# Editing a nanobody against the toxin CcdB

The surface this nanobody covers on CcdB, a toxin from Enterobacterales, centres on a helix near the target's C-terminus, with neighbouring loops and strands around it.

Target sequence: MQFDVYEYKRTSHYQLFVDVQSNILDTPGFRMAIPLVDASLLSEKVSKELLPIVQLNGTAYRLKTDDVVSVSKSVFGDKVGSLAIYETEIKDAINMLFWGV

Starting nanobody: QVQLQESGGGLVQAGGSLRLSCAASGRTSSIDAMGWFRQAPGKEREFVAAIVLGVDTTNYADSVKGRFTISRDNAKNTVYLQMNSLKPEDTAVYYCAAKTLTATRRIITYWGQGTQVTVSS

In silico complex, binder last:
């Protein structure tokens, strides 16, 4: 589901990612996903508009929007939560990445 | 690799409506976002509205919020711009744009040839 957070099923540099693909759009074999990193790993000077801070299961993360990827569903591991409450912030970051606005 | 064809422009009286279409062809499976820009005579090209297709999120310039709606055809690589409550200030050439995020995380922009919208007072 859109804004659900998964572990990677395969070995990855990143541990977690958020699925940002629309639930309505049928795309053959690929979903847009943004990796999460522990918020303490990035300077507070890094743009919060492009790399939003989110809380997931008591831990603060940054969405690495600049590392967005289109991935096969085959890399979806266990669901660990949802970032649906951050929908606006995530969509704003994606718009900033593509359109600068 | 991607070609864009705009249609639906024309002459309309102030307060009227037009619907622009942009059909993409070529390597359309690589398109991640589509949008509209406009350029009035003697002015710089300005952002109007856009959609990130997979995410299904839209963004609008402040000058068109509430009057213009961008949408897409789920079965086709076509986006639409519904323009309501048109003002003479909306007179411009409207350009469709498409954006592709490459495997090396570069964003490539493709442009259409433009369609004229003229709003008479």
């Amino acid at each position: 589901m859109q804004f659900d957070v998964y572990e990677y099923k395969r070995t990855s540099h990143y541990q977690l990612f958020v699925d940002v693909q629309s639930n309505i759009l049928d795309t053959p074999g690929f979903r847009m996903a943004i990796p999460l990193v522990d918020a303490s790993l990035l300077s507070e000077k890094v743009s919060k508009e492009l790399l939003p801070i989110v809380q997931l299961n008591g831990t603060a993360y940054r969405l690495k929007t600049d590392d967005v990827v289109s991935v096969s569903k085959s890399v979806f591991g266990d669901k660990v939560g949802s970032l649906a409450i951050y929908e606006t912030e995530i969509k704003d970051a994606i718009n900033m990445l593509f359109w600068g606005v | 690799q991607v070609q864009l064809q705009e249609s639906g422009g024309g002459l309309v009286q102030a307060g009227g409506s037009l619907r622009l279409s942009c059909a993409a062809s070529g390597r359309t499976s690589s398109i991640d976002a589509m949008g509209w820009f406009r350029q009035a005579p003697g002015k710089e090209r300005e952002f109007v509205a856009a959609i990130v297709l997979g995410v299904d999120t839209t963004n609008y310039a402040d000058s068109v919020k509430g009057r213009f709606t961008i949408s897409r055809d789920n079965a086709k690589n076509t986006v639409y711009l519904q323009m309501n409550s048109l003002k003479p200030e909306d007179t411009a050439v409207y350009y469709c744009a498409a954006k592709t995020l490459t495997a090396t995380r570069r964003i490539i922009t493709y442009w259409g040839q433009g369609t004229q919208v003229t709003v008479s007072s």

The target's helix presents Lys91, Ile94, Asn95, Leu97, Phe98 and Trp99, which all three nanobody CDRs and parts of the framework help to cover. Numbering runs sequentially along each chain, without an antibody scheme. All structures and outcomes here are computed, and none has been tested by experiment. Each round edits the current lead, initially the starting nanobody, and is judged against it.

## Round 1: Val55 to Ser and Thr57 to Ser

Are Val55 to Ser and Thr57 to Ser together predicted to strengthen or weaken binding?

Prediction: They weaken it greatly and are dropped. In CDR2, Val55 lies against the target's Lys91 and Ile94, while Thr57 touches Lys91 and hydrogen-bonds to Asn95. The variant yields no reliable binding pose. Lost nonpolar contact is a plausible cause, but neither edit can be singled out.

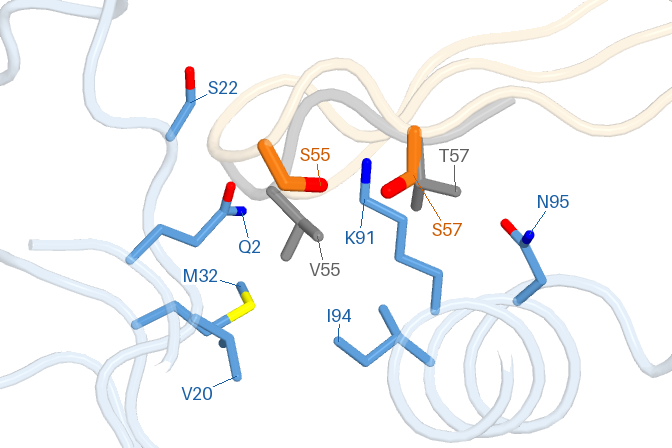
Val55 to Ser and Thr57 to Ser, overlaid on the earlier pose, with old side chains gray, new ones orange and target residues, including Lys91, Ile94 and Asn95, blue. Dashes in these pictures mark polar contacts in a single prediction; the text counts only contacts that most of the models share.

## Round 2: Gly54 to Phe

Is Gly54 to Phe a gain or a loss for binding?

Prediction: Seemingly a gain, and it becomes the current lead. This CDR2 glycine offers only backbone hydrogen bonds, to the target's Gln21 and Ser22. Phenylalanine keeps the Ser22 bond and nestles among Val20, Met32, Ile94 and Phe98. Filling that hydrophobic pocket apparently outweighs losing the Gln21 bond and another between binder Val55 and target Gln2.

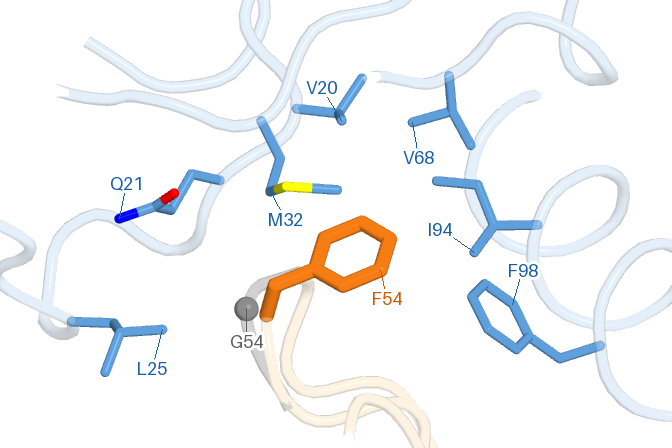
Gly54 to Phe with the target's Val20, Met32, Ile94 and Phe98.

## Round 3: Leu53 to Phe

How does binding shift, if at all, with Leu53 to Phe?

Prediction: It shifts upward, and the edit is kept. Both side chains at this CDR2 position merely graze the target's Leu25, so the contacts do not explain the gain.

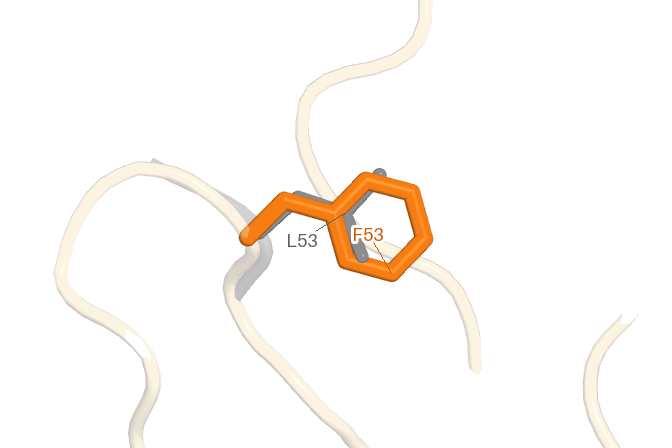
Leu53 to Phe, with no target residue close enough to draw.

## Round 4: Thr57 to Ala and Ile107 to Phe

Is Thr57 to Ala with Ile107 to Phe an improvement or a regression?

Prediction: An improvement, and both edits join the current lead. Position 57 still touches the target's Lys91, and position 107 in CDR3 still covers Leu97 and Phe98. The backbones of binder Asp56 and Thr58 gain hydrogen bonds to Lys91 and Asn95, while framework Phe47 leaves Trp99. Alanine may let CDR2 settle closer, and a ring may suit the hydrophobic patch, but the credit cannot be divided.

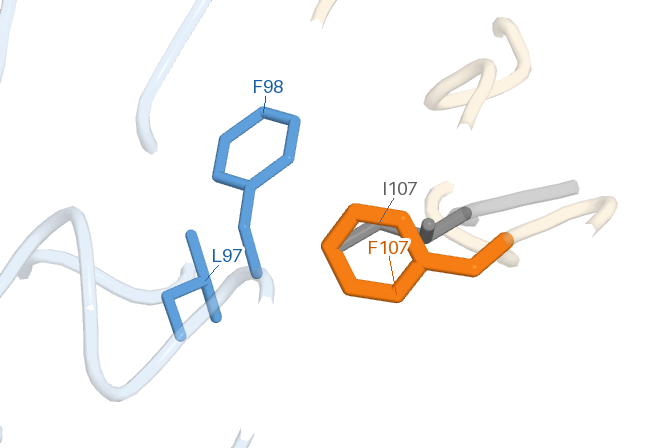
Ile107 to Phe with the target's Leu97 and Phe98.

## Round 5: Ala50 to Met

Would you expect Ala50 to Met to help the nanobody engage CcdB?

Prediction: No, it should hinder engagement severely, so alanine stays. Ala50 in CDR2 sits against the target's Trp99, and with methionine no dependable pose emerges. The longer side chain probably takes space the tryptophan needs.

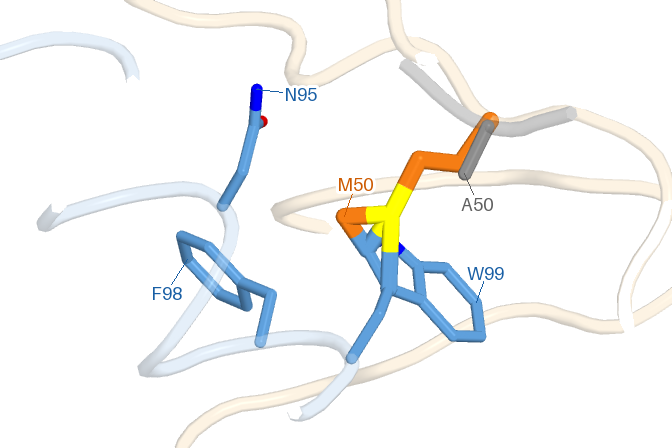
Ala50 to Met with the target's Asn95, Phe98 and Trp99.

## Round 6: Arg105 to Phe

Does Arg105 to Phe damage binding?

Prediction: It does; binding suffers, and the edit is dropped. Arg105 in CDR3 hydrogen-bonds to the backbone of the target's Asp66 and rests on Asp67. Phenylalanine only touches Asp66. A nonpolar ring seems a poor partner for this acidic loop.

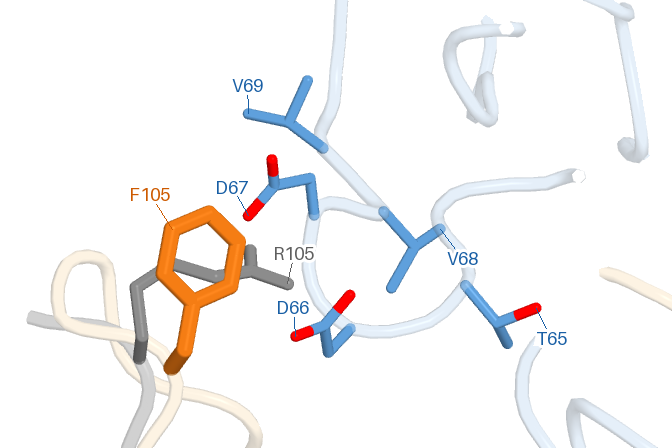
Arg105 to Phe with the target's Asp66 and Asp67.

## Round 7: Arg105 to His

Is Arg105 to His predicted to strengthen or weaken binding?

Prediction: Neither; binding stays about the same, and arginine remains. Histidine keeps the contact with the target's Asp67 and swaps the hydrogen bond to Asp66 for one to the Val68 backbone. A polar ring can apparently stand in for arginine.

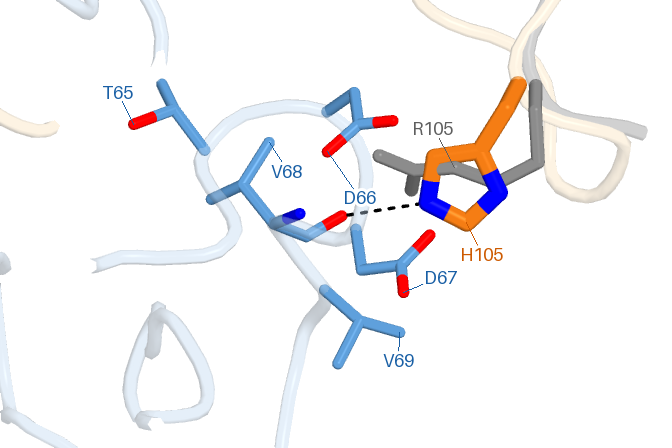
Arg105 to His with the target's Asp66, Asp67 and Val68.

## Round 8: Ala57 to Ile

Is Ala57 to Ile a gain or a loss for binding?

Prediction: Seemingly a large loss, so it is rejected. Isoleucine touches the target's Ile94 and Asn95 as well as Lys91. However, the backbone hydrogen bonds of binder Asp56 and Thr58 vanish, as does the Val55 bond to Gln2, which the current lead has regained. The added bulk probably props CDR2 away from the helix.

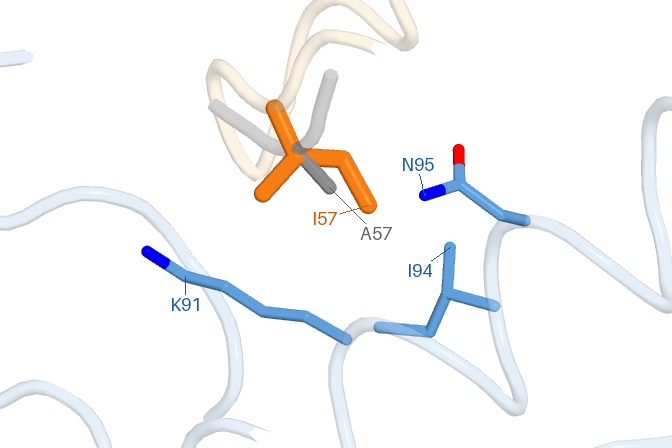
Ala57 to Ile with the target's Lys91, Ile94 and Asn95.

## Round 9: Phe54 to Ile

How does binding shift, if at all, with Phe54 to Ile?

Prediction: It shifts sharply downward, and phenylalanine stays. In the current lead, Phe54 reaches the target's Val20, Met32, Val68, Ile94 and Phe98. Isoleucine keeps only Met32 of these and turns toward Gln21 and Leu25, while binder Val55 loses Lys91. The branched side chain seems too short to fill the pocket.

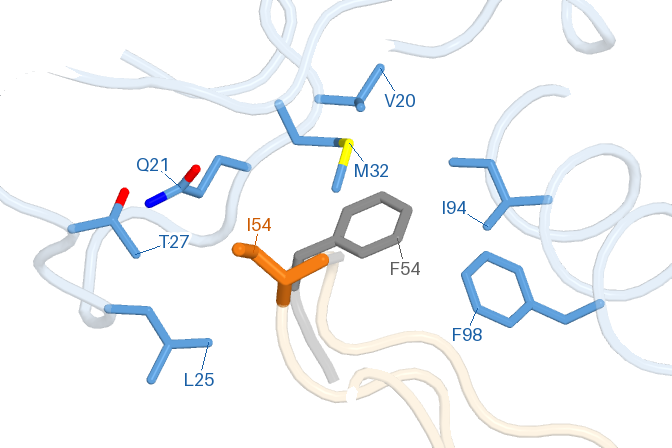
Phe54 to Ile with the target's Gln21, Leu25, Met32 and Phe98.

## Round 10: Val55 to Phe

Is Val55 to Phe an improvement or a regression over the current lead?

Prediction: A major regression, which is discarded. Valine lies on the target's Lys91 and Ile94. The new ring instead enters the pocket, displacing binder Phe54 from Val20, Val68 and Ile94 toward Gln21, Leu25 and Thr27. The two rings appear to compete for one site.

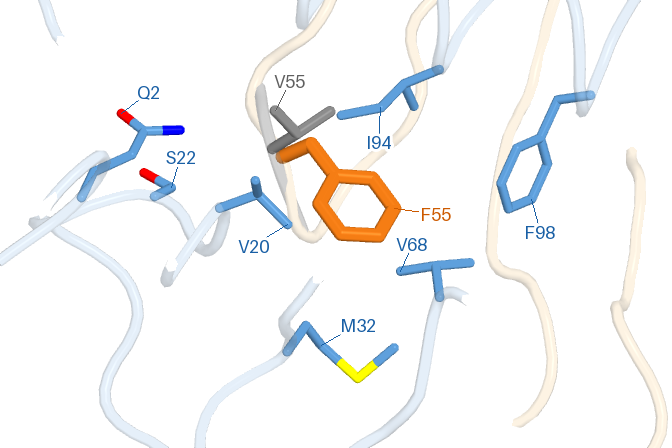
Val55 to Phe with the target's Val20, Met32, Val68, Ile94 and Phe98.

## Round 11: Phe54 to Gln and Ala57 to Thr

Would you expect Phe54 to Gln with Ala57 to Thr to help engagement?

Prediction: No, the pair should hinder it badly, and neither is kept. Glutamine retains only the target's Met32 among the pocket residues. Threonine adds a hydrogen bond to Asn95, but the pose shifts, and binder Asp56 and Leu101 lose Lys91 and Phe98 respectively. A polar amide likely suits the pocket poorly, though both edits may contribute.

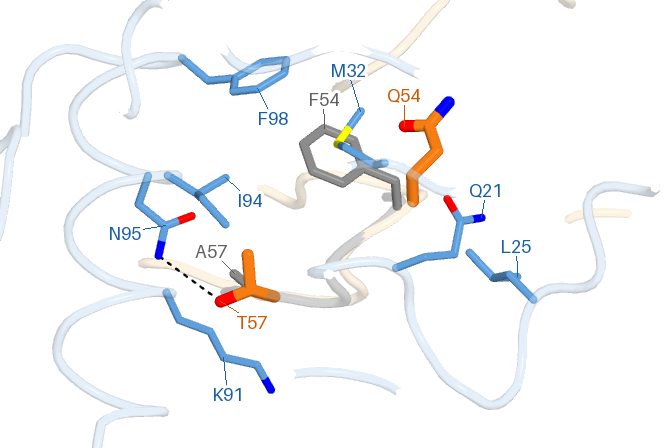
Phe54 to Gln and Ala57 to Thr with the target's Met32, Lys91 and Asn95.

## Round 12: Arg105 to Lys

Does Arg105 to Lys damage binding?

Prediction: It doesn't; binding is stable, and the current lead stands. Lysine gives up arginine's hydrogen bond and only brushes the target's Asp66, Asp67 and Val68. That bond thus looks dispensable, and a polar or positive side chain near the acidic loop may be enough.

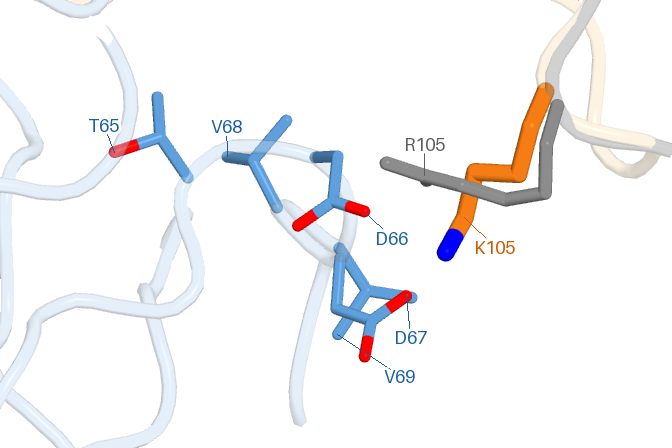
Arg105 to Lys with the target's Asp66, Asp67 and Val68.

## Round 13: Phe54 to Tyr

Is Phe54 to Tyr predicted to strengthen or weaken binding?

Prediction: It weakens binding greatly and is dropped. Tyrosine still meets the target's Val20, Met32 and Phe98 but loses Val68 and Ile94. Its hydroxyl gains no hydrogen bond to the target and probably keeps the ring from seating fully.

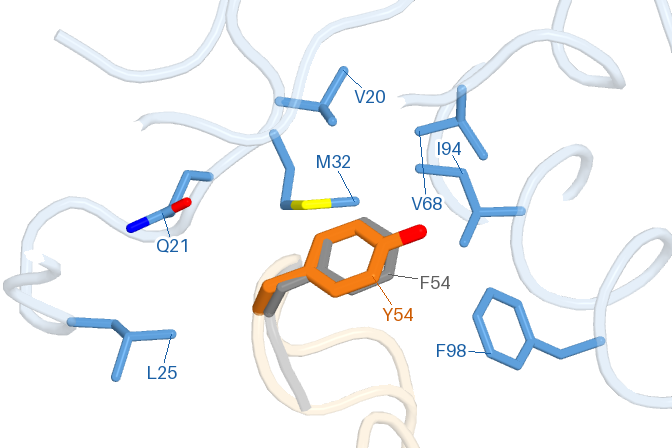
Phe54 to Tyr with the target's Val20, Met32, Val68, Ile94 and Phe98.

## Round 14: Ala33 to Ser and Phe54 to Leu

Is Ala33 to Ser with Phe54 to Leu a gain or a loss?

Prediction: Seemingly a heavy loss, so both are discarded. Serine in CDR1 keeps alanine's contacts with the target's Phe98 and Trp99 and adds a hydrogen bond to Trp99. Leucine touches only Thr27 and Met32, and binder Lys99 loses its bond to the Phe98 backbone. The vacated pocket is a likely cause, but serine's own effect is unknown.

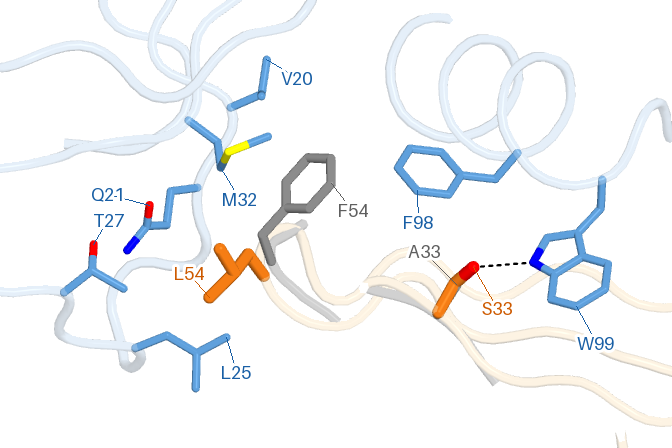
Ala33 to Ser and Phe54 to Leu with the target's Thr27, Met32, Phe98 and Trp99.

## Round 15: Lys99 to Arg and Arg105 to Gly

How does binding shift, if at all, with Lys99 to Arg and Arg105 to Gly?

Prediction: It shifts far downward, and neither edit is kept. Lys99 in CDR3 lies along the target's Phe98 and Trp99 and hydrogen-bonds to the Phe98 backbone, while Arg105 meets the acidic loop. The variant has no trustworthy pose. Arginine may crowd the helix end, glycine may loosen CDR3, or both.

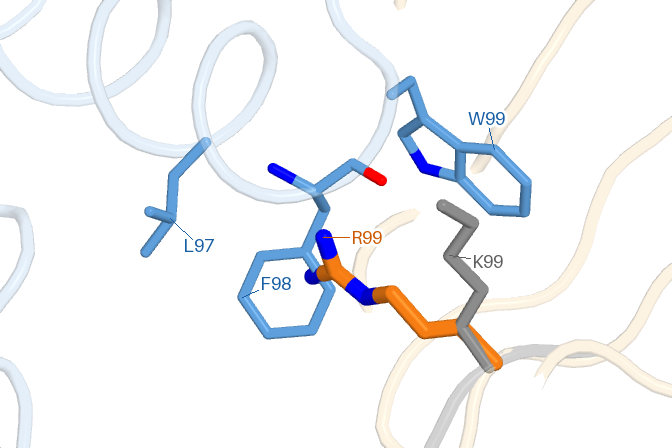
Lys99 to Arg, overlaid on the earlier pose, with the target's Leu97, Phe98 and Trp99.

## Round 16: Val52 to Leu

Is Val52 to Leu an improvement or a regression over the current lead?

Prediction: A large regression, so valine stays. Leucine in CDR2 adds the target's Asn95 to valine's contacts with Ile94 and Phe98. Binder Phe47 regains Trp99, but Phe54 loses Val68. The longer side chain may disturb how the neighbouring ring sits in its pocket.

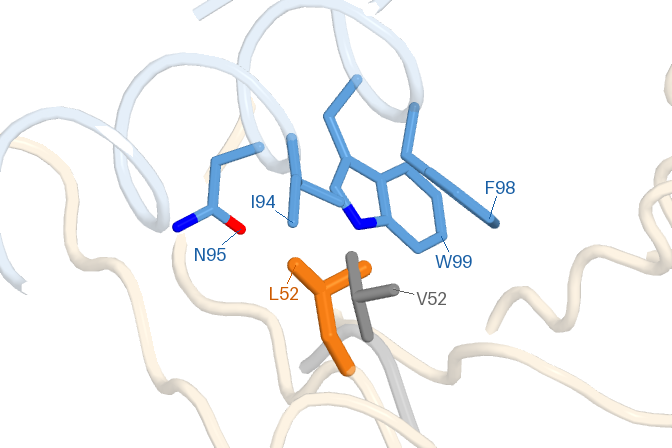
Val52 to Leu with the target's Ile94, Asn95 and Phe98.

## Round 17: Phe107 to Trp

Would you expect Phe107 to Trp to help engagement?

Prediction: No, it should hinder it considerably, and it is rejected. Tryptophan covers the same target residues, Leu97 and Phe98, but binder Leu101 loses Phe98 and Asp56 loses its bond to Lys91. The larger ring may nudge the nanobody out of position.

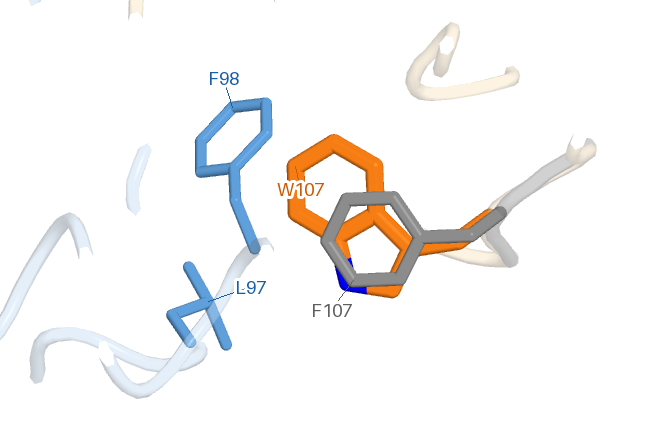
Phe107 to Trp with the target's Leu97 and Phe98.

## Round 18: Phe54 to Met

Does Phe54 to Met damage binding?

Prediction: It does; binding suffers, and the current lead is unchanged. Methionine keeps the backbone bond to the target's Ser22 but leaves the pocket for Gln21 and Thr27. Binder Ala57 gains a backbone bond to Asn95, while Val55 loses Lys91. A flexible hydrophobic chain seems no substitute for the flat ring.

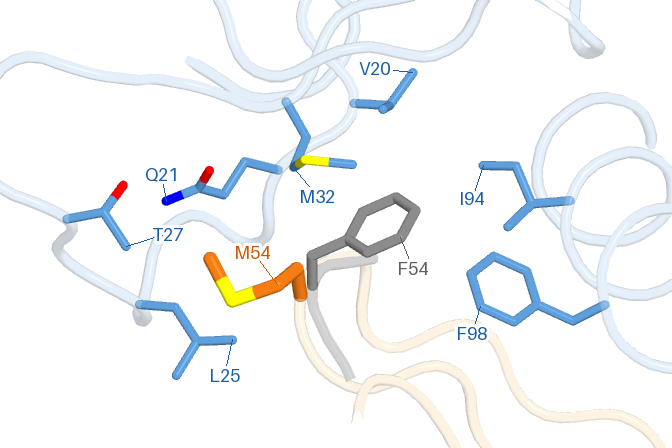
Phe54 to Met with the target's Gln21, Thr27, Met32 and Phe98.

## Round 19: Ala50 to Trp

Is Ala50 to Trp predicted to strengthen or weaken binding?

Prediction: It weakens binding drastically and is dropped. Alanine's contact with the target's Trp99 gives way to a model with no credible pose. As with methionine, there appears to be too little room.

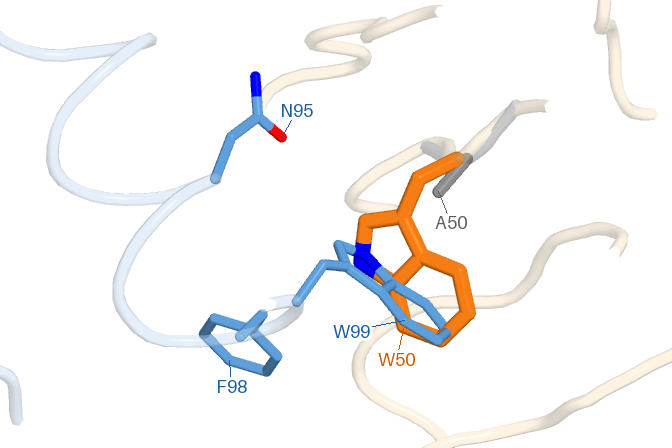
Ala50 to Trp, overlaid on the earlier pose, with the target's Asn95, Phe98 and Trp99.

## What CcdB wants from a binder

The best design overall comes from round 4 and carries Leu53 to Phe, Gly54 to Phe, Thr57 to Ala and Ile107 to Phe. It has a confidently modelled interface and is predicted to bind far better than the starting nanobody.

Final nanobody: QVQLQESGGGLVQAGGSLRLSCAASGRTSSIDAMGWFRQAPGKEREFVAAIVFFVDATNYADSVKGRFTISRDNAKNTVYLQMNSLKPEDTAVYYCAAKTLTATRRFITYWGQGTQVTVSS

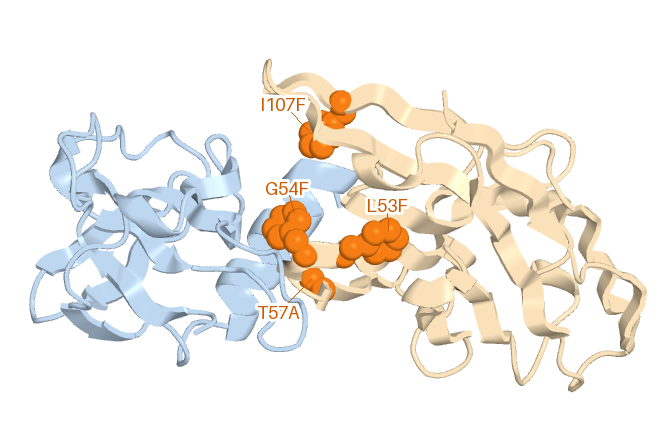
The final complex, with the target pale blue, the nanobody pale orange and the side chains that differ from the start as orange spheres.

The predictions favor phenylalanine at binder position 54, filling the target's pocket of Val20, Met32, Val68, Ile94 and Phe98. Every replacement tried there, alone or paired, does worse. Phe53 is also favored, though its contacts do not show why.

Along the target's helix, the models favor compact side chains: alanine at binder positions 50 and 57 and valine at 52 and 55, with the CDR2 backbone close enough to hydrogen-bond to Lys91 and Asn95. In CDR3, they favor keeping Lys99 against the target's Phe98 and Trp99, and phenylalanine rather than tryptophan at 107. Position 105, facing the acidic loop, accepts arginine, histidine or lysine, but fares worse with phenylalanine.

Above all, the predictions argue against emptying the pocket or adding bulk against the helix, where extra contacts can come at the cost of the overall fit.